# Mutating a nanobody against an HPt domain-containing protein

The target is an HPt domain-containing protein from Paracoccaceae, possibly a single domain of it.

Target sequence: MAQVSRLRCDEAMALDPARLVVLYAELGQDAAERVISAAMEDLAGHLNMLEDAATIGHRTRLRRTIAEICVLAEQVGLTSMVRVARHLAQCVEQDDPIAQSAVMARLGRIAERSLTEVWDLGDLSS

Starting nanobody, numbered sequentially along the chain: QVQLVESGGGLVQAGGSLRLSCAASGFTYSIYIMAWYRQAPGKEREWVAAIFTLTGITKYADSVKGRFTISRDNAKNTVYLQMNSLKPEDTAVYYCYVFANRHYWGQGTQVTVSA

In silico complex, binder last:
Amino acid sequence: MAQVSRLRCDEAMALDPARLVVLYAELGQDAAERVISAAMEDLAGHLNMLEDAATIGHRTRLRRTIAEICVLAEQVGLTSMVRVARHLAQCVEQDDPIAQSAVMARLGRIAERSLTEVWDLGDLSS
Amino acid sequence: QVQLVESGGGLVQAGGSLRLSCAASGFTYSIYIMAWYRQAPGKEREWVAAIFTLTGITKYADSVKGRFTISRDNAKNTVYLQMNSLKPEDTAVYYCYVFANRHYWGQGTQVTVSA
């Protein structure tokens, strides 16, 4: 992984706009928005499951949940989230709880940035 | 059991103020966004203001910027909308919105601004 300054640069861009354009072109606006909304709901649920698994120290569930986050994030072009989730997987494998806690906080912030960017692109309503 | 309970709506003269509240209860999930939407008769529902809970970032629709303020009480999972310098075009049903593991909507509270 690159140094801290490089990570901050990568975190400034949560969504890959090119992936969103492809989704809108393939599905049309209404269907693409529903897919993105469902993905954000799935990711939000997985982030809560990740926090629960970390609290109880369930390493197998941590690994599984991180892998699921990576898959979901890749599907909708959340490149920065994939990168940070892989970083978290490394922290879990190295048994580094201080780094794990810091990277989990980064995931939460990237999730909010992703929601902000989705919000700016379109309506998150019903 | 998740609930969103709105309060603070009512009738007010133009130029007046109201403060809306939305108490969110029963959430076992982290809340990422709290927001207000509104819908005037015969119009589409529109976003008014949002607050992102982890960062504290606030966003406002252009039509309300400078007049409305969204805020949150983290301890009570309550979001507020302070509405100042109200205009008749602000008349609408105001809906509380929460994003956690999915979208949640309140039942709405009526705000009526008379000339």

All structures and binding effects here are computed estimates, and none has been tested experimentally.

## L54G, F99Y and H103E

The first variant changed the binder's Leu54 in CDR2 and Phe99 and His103 in CDR3. Their contacts were unknown, because the starting nanobody could not be placed reliably on the target. The predicted call on these mutations: worse binding. The variant had no reliable placement either, so the start remained the parent sequence.

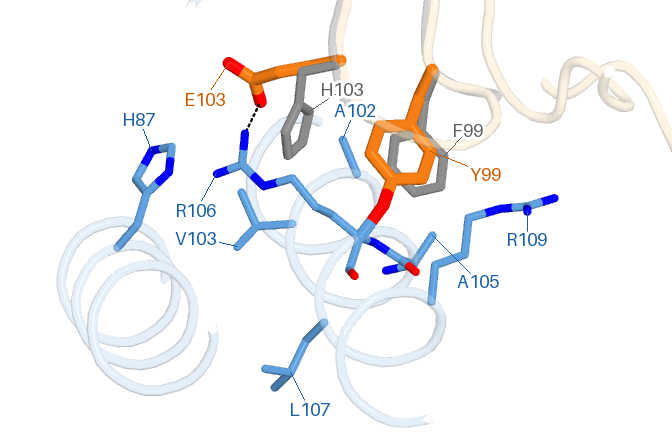
F99Y and H103E near target Arg106 and Arg109, with the old binder overlaid on the new pose, old side chains in gray, new ones in orange and target residues in blue. Dashes in these pictures mark polar contacts in a single prediction; the text counts only contacts that most of the models share.

## N101Y and H103S

These mutations enlarged Asn101 and shrank His103, two CDR3 residues without known partners. Benchmarked against the parent sequence, the variant ranked lower for predicted binding. Its position stayed uncertain, leaving no contacts to explain the loss, and it was dropped.

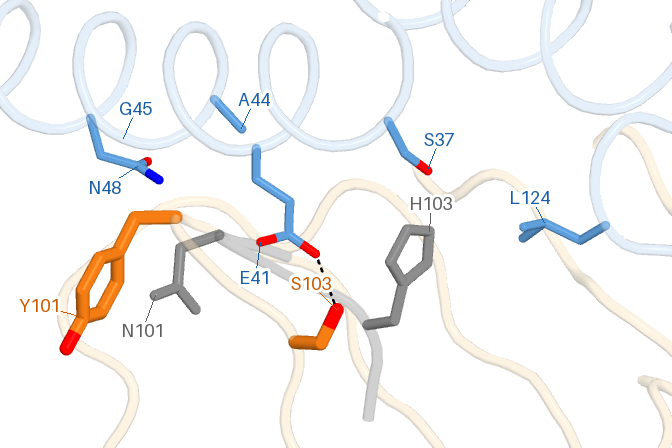
N101Y and H103S near target Ser37, Glu41 and Asn48.

## T53N, L54H and K59R

All three mutations fell in CDR2, where no contacts had been established. In terms of modelled binding, they presumably made the binder inferior to the parent sequence. No trustworthy pose emerged to show why, and none was kept.

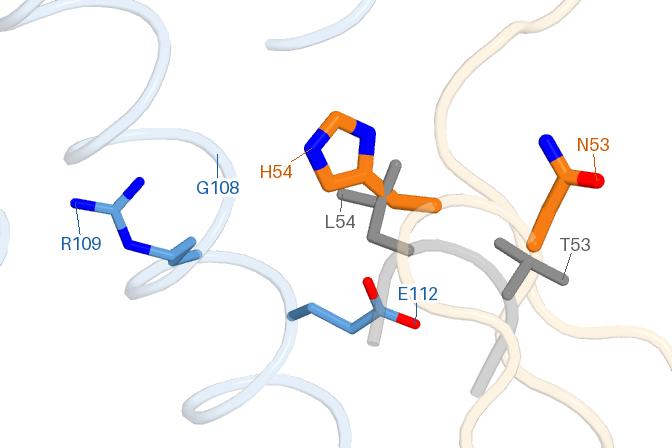
T53N and L54H near target Gly108, Arg109 and Glu112.

## Y29H, K59N and N101V

This variant changed one residue in each of CDR1, CDR2 and CDR3, none with a defined partner. Under these mutations, interaction with the target was predicted to be disfavoured. The pose remained unresolved, and the variant was set aside.

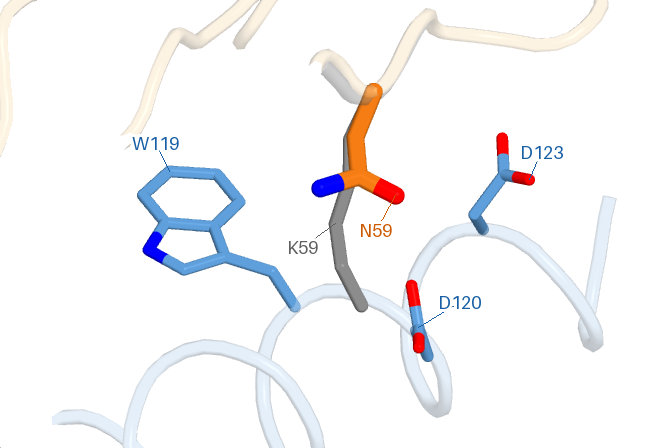
K59N near target Trp119, Asp120 and Asp123, with the old binder overlaid on the new pose.

## T53K

Here the small Thr53 of CDR2, whose contacts were unknown, became a long, positive lysine. When T53K was applied, contact with the target was expected to weaken. The position may have little room for such a side chain, though no dependable pose supported that guess. The parent sequence stood.

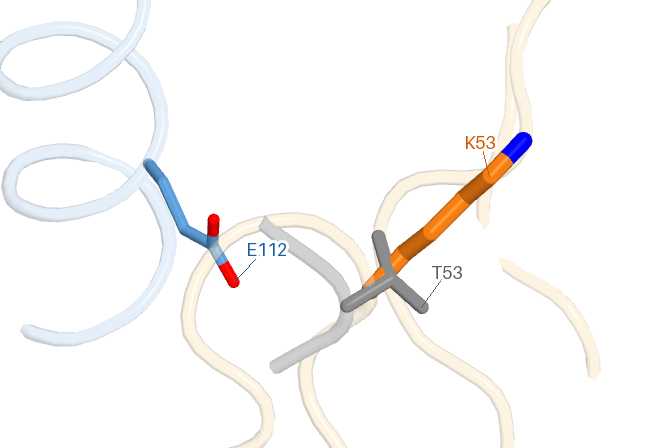
T53K near target Glu112.

## A35G and A50G

These mutations each removed a methyl group, from Ala35 in CDR1 and Ala50 in CDR2, neither with an assigned contact. On introducing them, what we saw was looser predicted binding. Glycines can destabilize a nanobody's strands, but with the pose still unsettled the cause was unclear. Both alanines stayed.

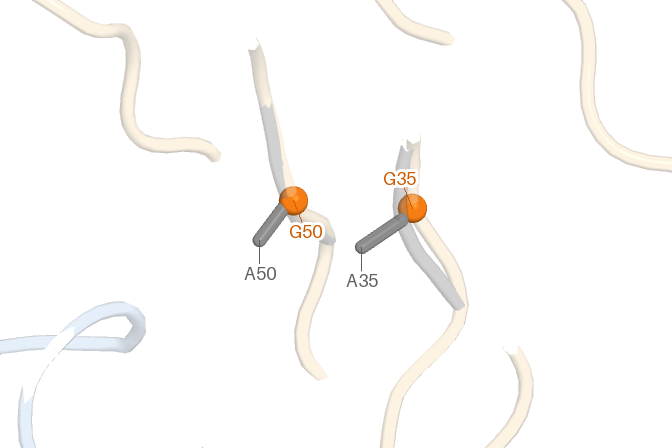
A35G and A50G, with the old binder overlaid on the new pose and no target residue close enough to draw.

## S30N

This mutation replaced Ser30 of CDR1, also without known contacts, with a larger polar residue. The predicted call on S30N: no real difference. Both side chains can form hydrogen bonds, which may explain the tolerance, but the pose remained uncertain. Serine was retained.

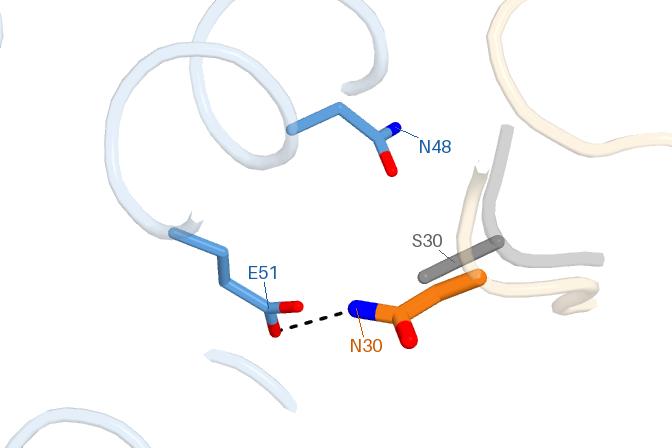
S30N near target Asn48 and Glu51.

## Y32W, T53G and F99L

This variant enlarged the aromatic ring at 32 in CDR1, removed the side chain at 53 in CDR2 and put leucine at 99 in CDR3. None of the old residues had a defined partner. Benchmarked against the parent sequence, it ranked far higher for predicted binding.

A well-defined pose now appeared. The binder's Trp32 lay against target Leu47, Gly108, Ala111, Glu112 and Leu115. Gly53 made a backbone hydrogen bond to target Glu112, and Leu99 rested on target Ala44. The broad indole probably suited this largely nonpolar helical surface, while glycine may have let CDR2 approach closely. The credit could not be divided, and all three mutations entered the new parent sequence.

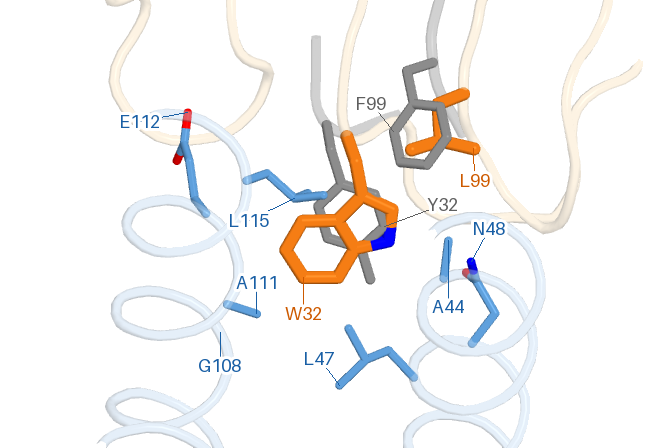
Y32W and F99L with target Ala44, Leu47, Ala111 and Leu115.

## A35S and L54K

In the parent sequence, Ala35 of CDR1 grazed target Trp119. Leu54 of CDR2 leaned on target Arg109 and Glu112 and made a backbone hydrogen bond to the latter. In terms of modelled binding, A35S with L54K presumably made the binder far inferior.

The defined pose disappeared. Lysine may have been repelled by Arg109, or serine may have been too polar beside Trp119. Neither was carried forward.

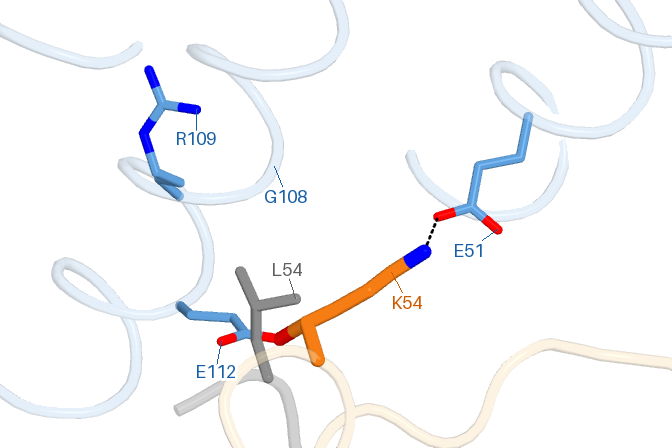
L54K near target Arg109 and Glu112.

## Y29G and N101Y

The binder's Tyr29 in CDR1 rested on target Asn48, while Asn101 in CDR3 only brushed target Glu41, Ala44, Gly45 and Asn48. Under the Y29G and N101Y variant, interaction with the target was predicted to be favoured.

Gly29 kept only a light touch on Asn48, but Tyr101 packed against it and hydrogen-bonded to target Asp52. Elsewhere, Trp32 gained a hydrogen bond to target Asn48, Ile33 reached target Leu115 and Leu99 reached target Glu41. Trp32 lost its packing on target Glu112, and His103 its hydrogen bond to target Ser37.

Removing one tyrosine may have made room for another, better placed to use both ring and hydroxyl. N101Y had earlier been part of a losing variant, so its value may depend on its neighbours. This pair joined the parent sequence.

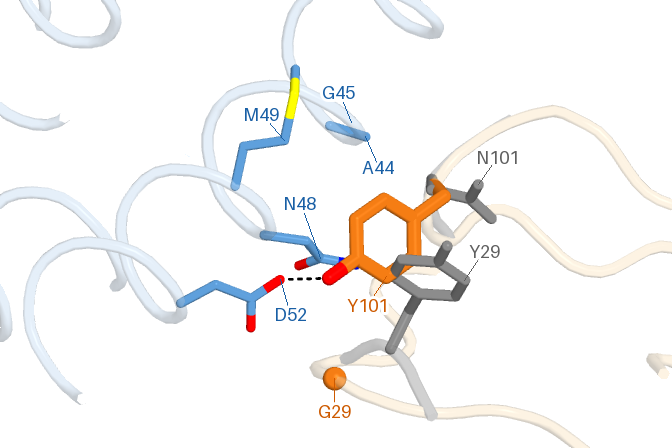
Y29G and N101Y with target Asn48, Met49 and Asp52.

## L54V, T55S and R102Y

Leu54 and Thr55 of CDR2 both packed against target Glu112 and bonded to it through the backbone, with Thr55 adding a side-chain hydrogen bond. Arg102 of CDR3 lay against target Glu41. When these mutations were applied, contact with the target was expected to weaken sharply.

Val54 preserved its contacts, and Ser55 kept the hydrogen bonds but lost the packing. Tyr102 found no stable partner. The binder also lost packing from Trp32 to target Gly108 and from Ile33 to target Leu115, along with the His103 backbone bond to Glu41. Losing threonine's methyl and a positive charge near Glu41 may both have mattered. The variant was discarded.

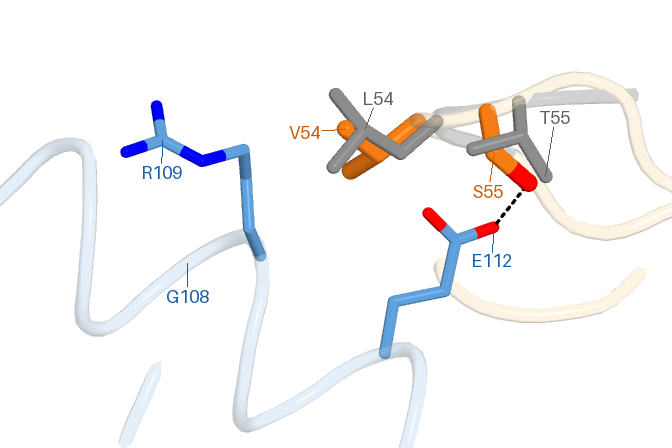
L54V and T55S with target Gly108, Arg109 and Glu112.

## I33L, Y101M and R102N

Ile33 of CDR1 contacted target Leu115 and Trp119. In CDR3, Tyr101 engaged target Asn48 and Asp52, and Arg102 met target Glu41. On introducing these mutations, what we saw was much looser predicted binding.

No reliable pose remained. Methionine lacks tyrosine's hydroxyl, asparagine lacks arginine's charge, and leucine branches differently from isoleucine, so any could have contributed. The parent sequence was unchanged.

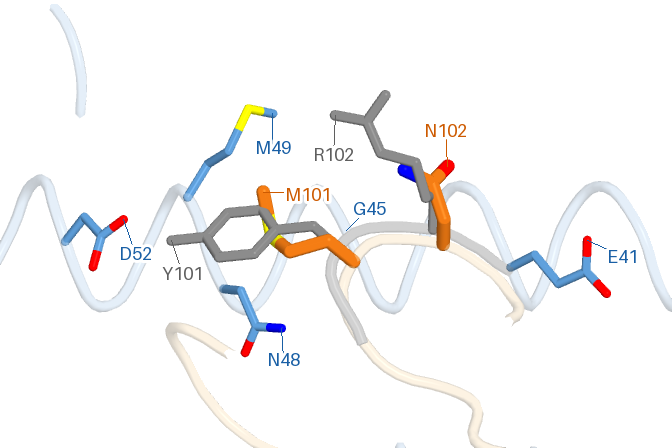
Y101M and R102N near target Glu41, Asn48 and Asp52.

## L54M, Y101F and R102G

This variant altered the binder's Leu54, which sat on target Glu112, Tyr101, which bonded to target Asp52, and Arg102, which lay on target Glu41. The predicted call: far worse binding.

The binder could no longer be placed with confidence. Phenylalanine kept the ring but could not bond to Asp52, though the stripped side chain at 102 or the methionine at 54 might equally have been responsible. None was adopted.

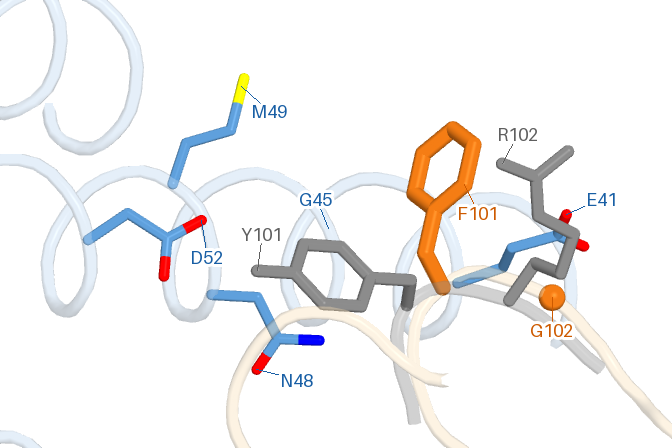
Y101F and R102G near target Glu41, Asn48 and Asp52.

## L99S and H103D

In CDR3, Leu99 touched target Glu41, Ala44 and Leu115, while His103 packed on Glu41 and made a backbone hydrogen bond to it. Benchmarked against the parent sequence, the variant ranked far lower for predicted binding.

Its pose was undefined. Serine probably gave up nonpolar packing, and aspartate may have been repelled by Glu41. Both mutations were dropped.

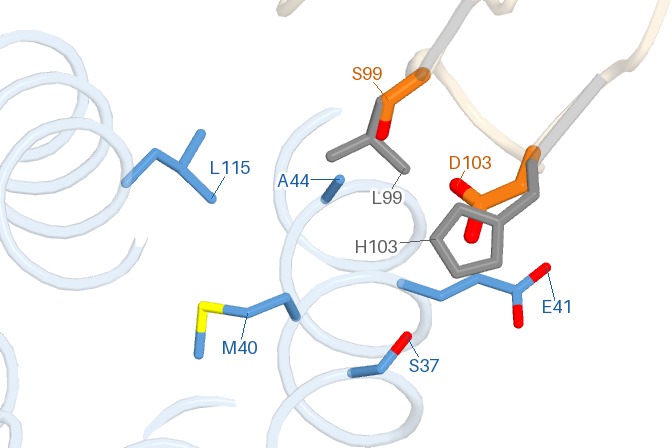
L99S and H103D near target Glu41, Ala44 and Leu115, with the variant overlaid on the earlier pose.

## W32K and Y101N

The binder's Trp32 covered target Ala44, Leu47, Gly108, Ala111 and Leu115 and hydrogen-bonded to Asn48. Tyr101 engaged target Asn48 and Asp52. In terms of modelled binding, replacing both presumably made the binder far inferior to the parent sequence.

The model lost its clear placement. A charged lysine likely suited the nonpolar patch poorly, and asparagine had made only glancing contacts at 101 before. Both aromatic residues stayed.

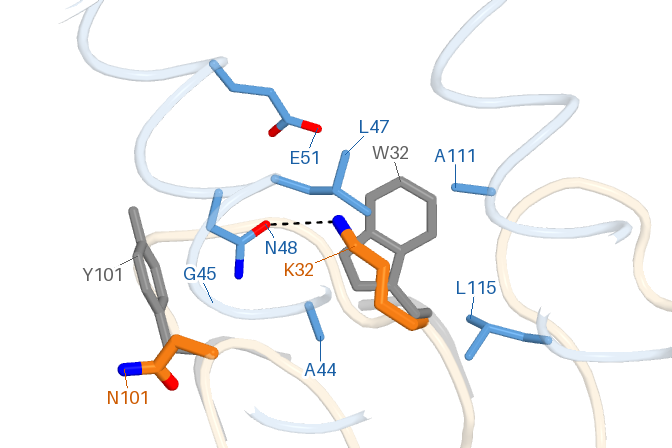
W32K and Y101N near target Leu47, Asn48 and Leu115.

## I31Q

Ile31 of CDR1 had no consistent contact with the target, and this mutation made it polar. Under the I31Q variant, interaction with the target was predicted to be favoured.

Gln31 had no consistent contact either, so the contacts did not explain the gain. Glutamine may better suit an exposed position or help shape the loop beside Trp32. This variant became the parent sequence.

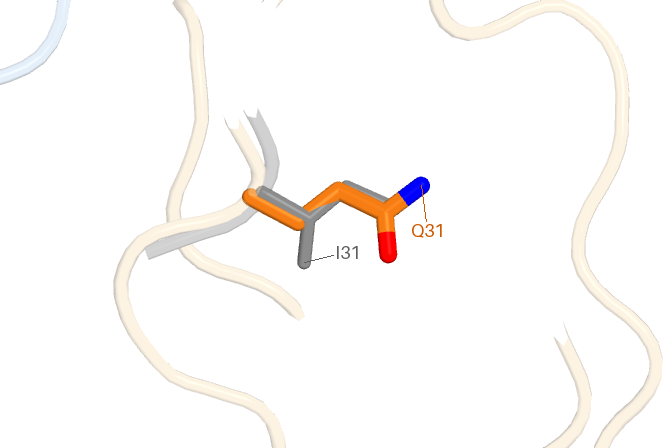
I31Q, with no target residue close enough to draw.

## K59R, L99I and Y101P

Lys59 of CDR2 lay on target Thr116 and formed a salt bridge with target Asp120. In CDR3, Leu99 contacted target Met40, Glu41 and Ala44, and Tyr101 contacted target Asn48, Met49 and Asp52. When these mutations were applied, contact with the target was expected to weaken greatly.

No dependable pose survived. Proline removed the ring and hydroxyl and may have distorted CDR3, though the two conservative mutations could not be cleared. The variant was not kept.

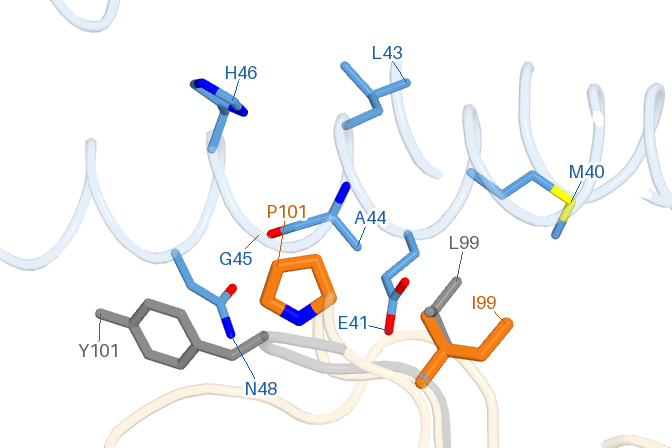
L99I and Y101P near target Met40, Ala44 and Asn48, with the variant overlaid on the earlier pose.

## W32L, K59A and H103T

The binder's Trp32 spanned target Ala44, Leu47, Gly108 and Leu115 and bonded to Asn48. Lys59 met target Thr116 and Asp120, and His103 hydrogen-bonded to target Glu41 and the backbone of Ser37. On introducing these mutations, what we saw was far looser predicted binding.

The pose shifted. Leu32 reached only Ala44, Ala59 had no lasting contact, Thr103 just skimmed Glu41, and Leu54 left target Arg109. The smaller side chains apparently could not replace the lost packing, hydrogen bonds and salt bridge. The parent sequence stood.

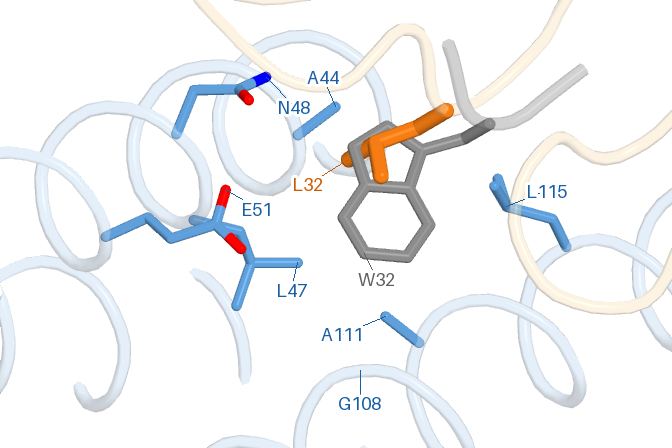
W32L with target Ala44, Leu47, Asn48 and Leu115.

## The final design and what the target prefers

The best design carried Y29G, I31Q, Y32W, T53G, F99L and N101Y. It was predicted to bind far better than the start, with a confidently modelled interface.

Final sequence: QVQLVESGGGLVQAGGSLRLSCAASGFTGSQWIMAWYRQAPGKEREWVAAIFGLTGITKYADSVKGRFTISRDNAKNTVYLQMNSLKPEDTAVYYCYVLAYRHYWGQGTQVTVSA

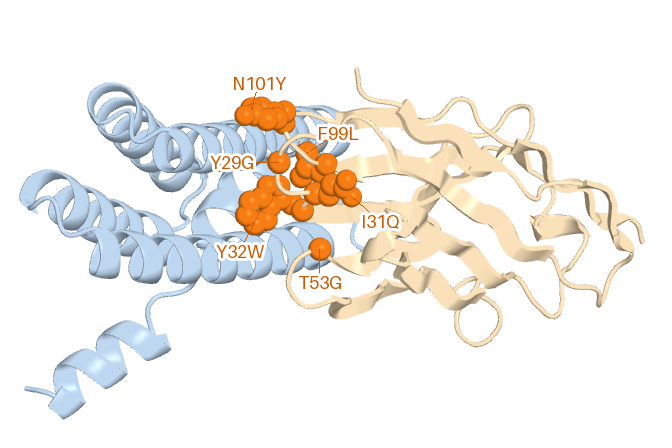
The final complex, with the target in pale blue, the binder in pale orange and the side chains that differ from the start as orange spheres.

The predictions favor a large aromatic residue at binder position 32, where tryptophan covered target Ala44, Leu47, Gly108 and Leu115 and bonded to Asn48. They also favor leucine at 99 against the target's Met40 to Ala44 stretch, and tyrosine at 101 to reach target Asp52. A second nonpolar cluster gathered binder Ile33, Ala35, Tyr37, Trp47, Ala50 and Phe52 around target Trp119.

The target's acidic residues called for hydrogen-bond donors or positive charge. The binder's Gly53, Leu54 and Thr55 held Glu112, Lys59 paired with Asp120, Ser30 bonded to Glu51, Trp47 bonded to Asp123, and Arg102 and His103 met Glu41. Away from these contacts, glutamine was preferred to isoleucine at 31.

The predictions argue against smaller or charged residues at 32, lysine at 53, polar or acidic substitutions at 99 and 103, and loss of the side chains at 59, 101 and 102. Most mutations were tested in groups, so these are inferences about combinations more than rules for single positions.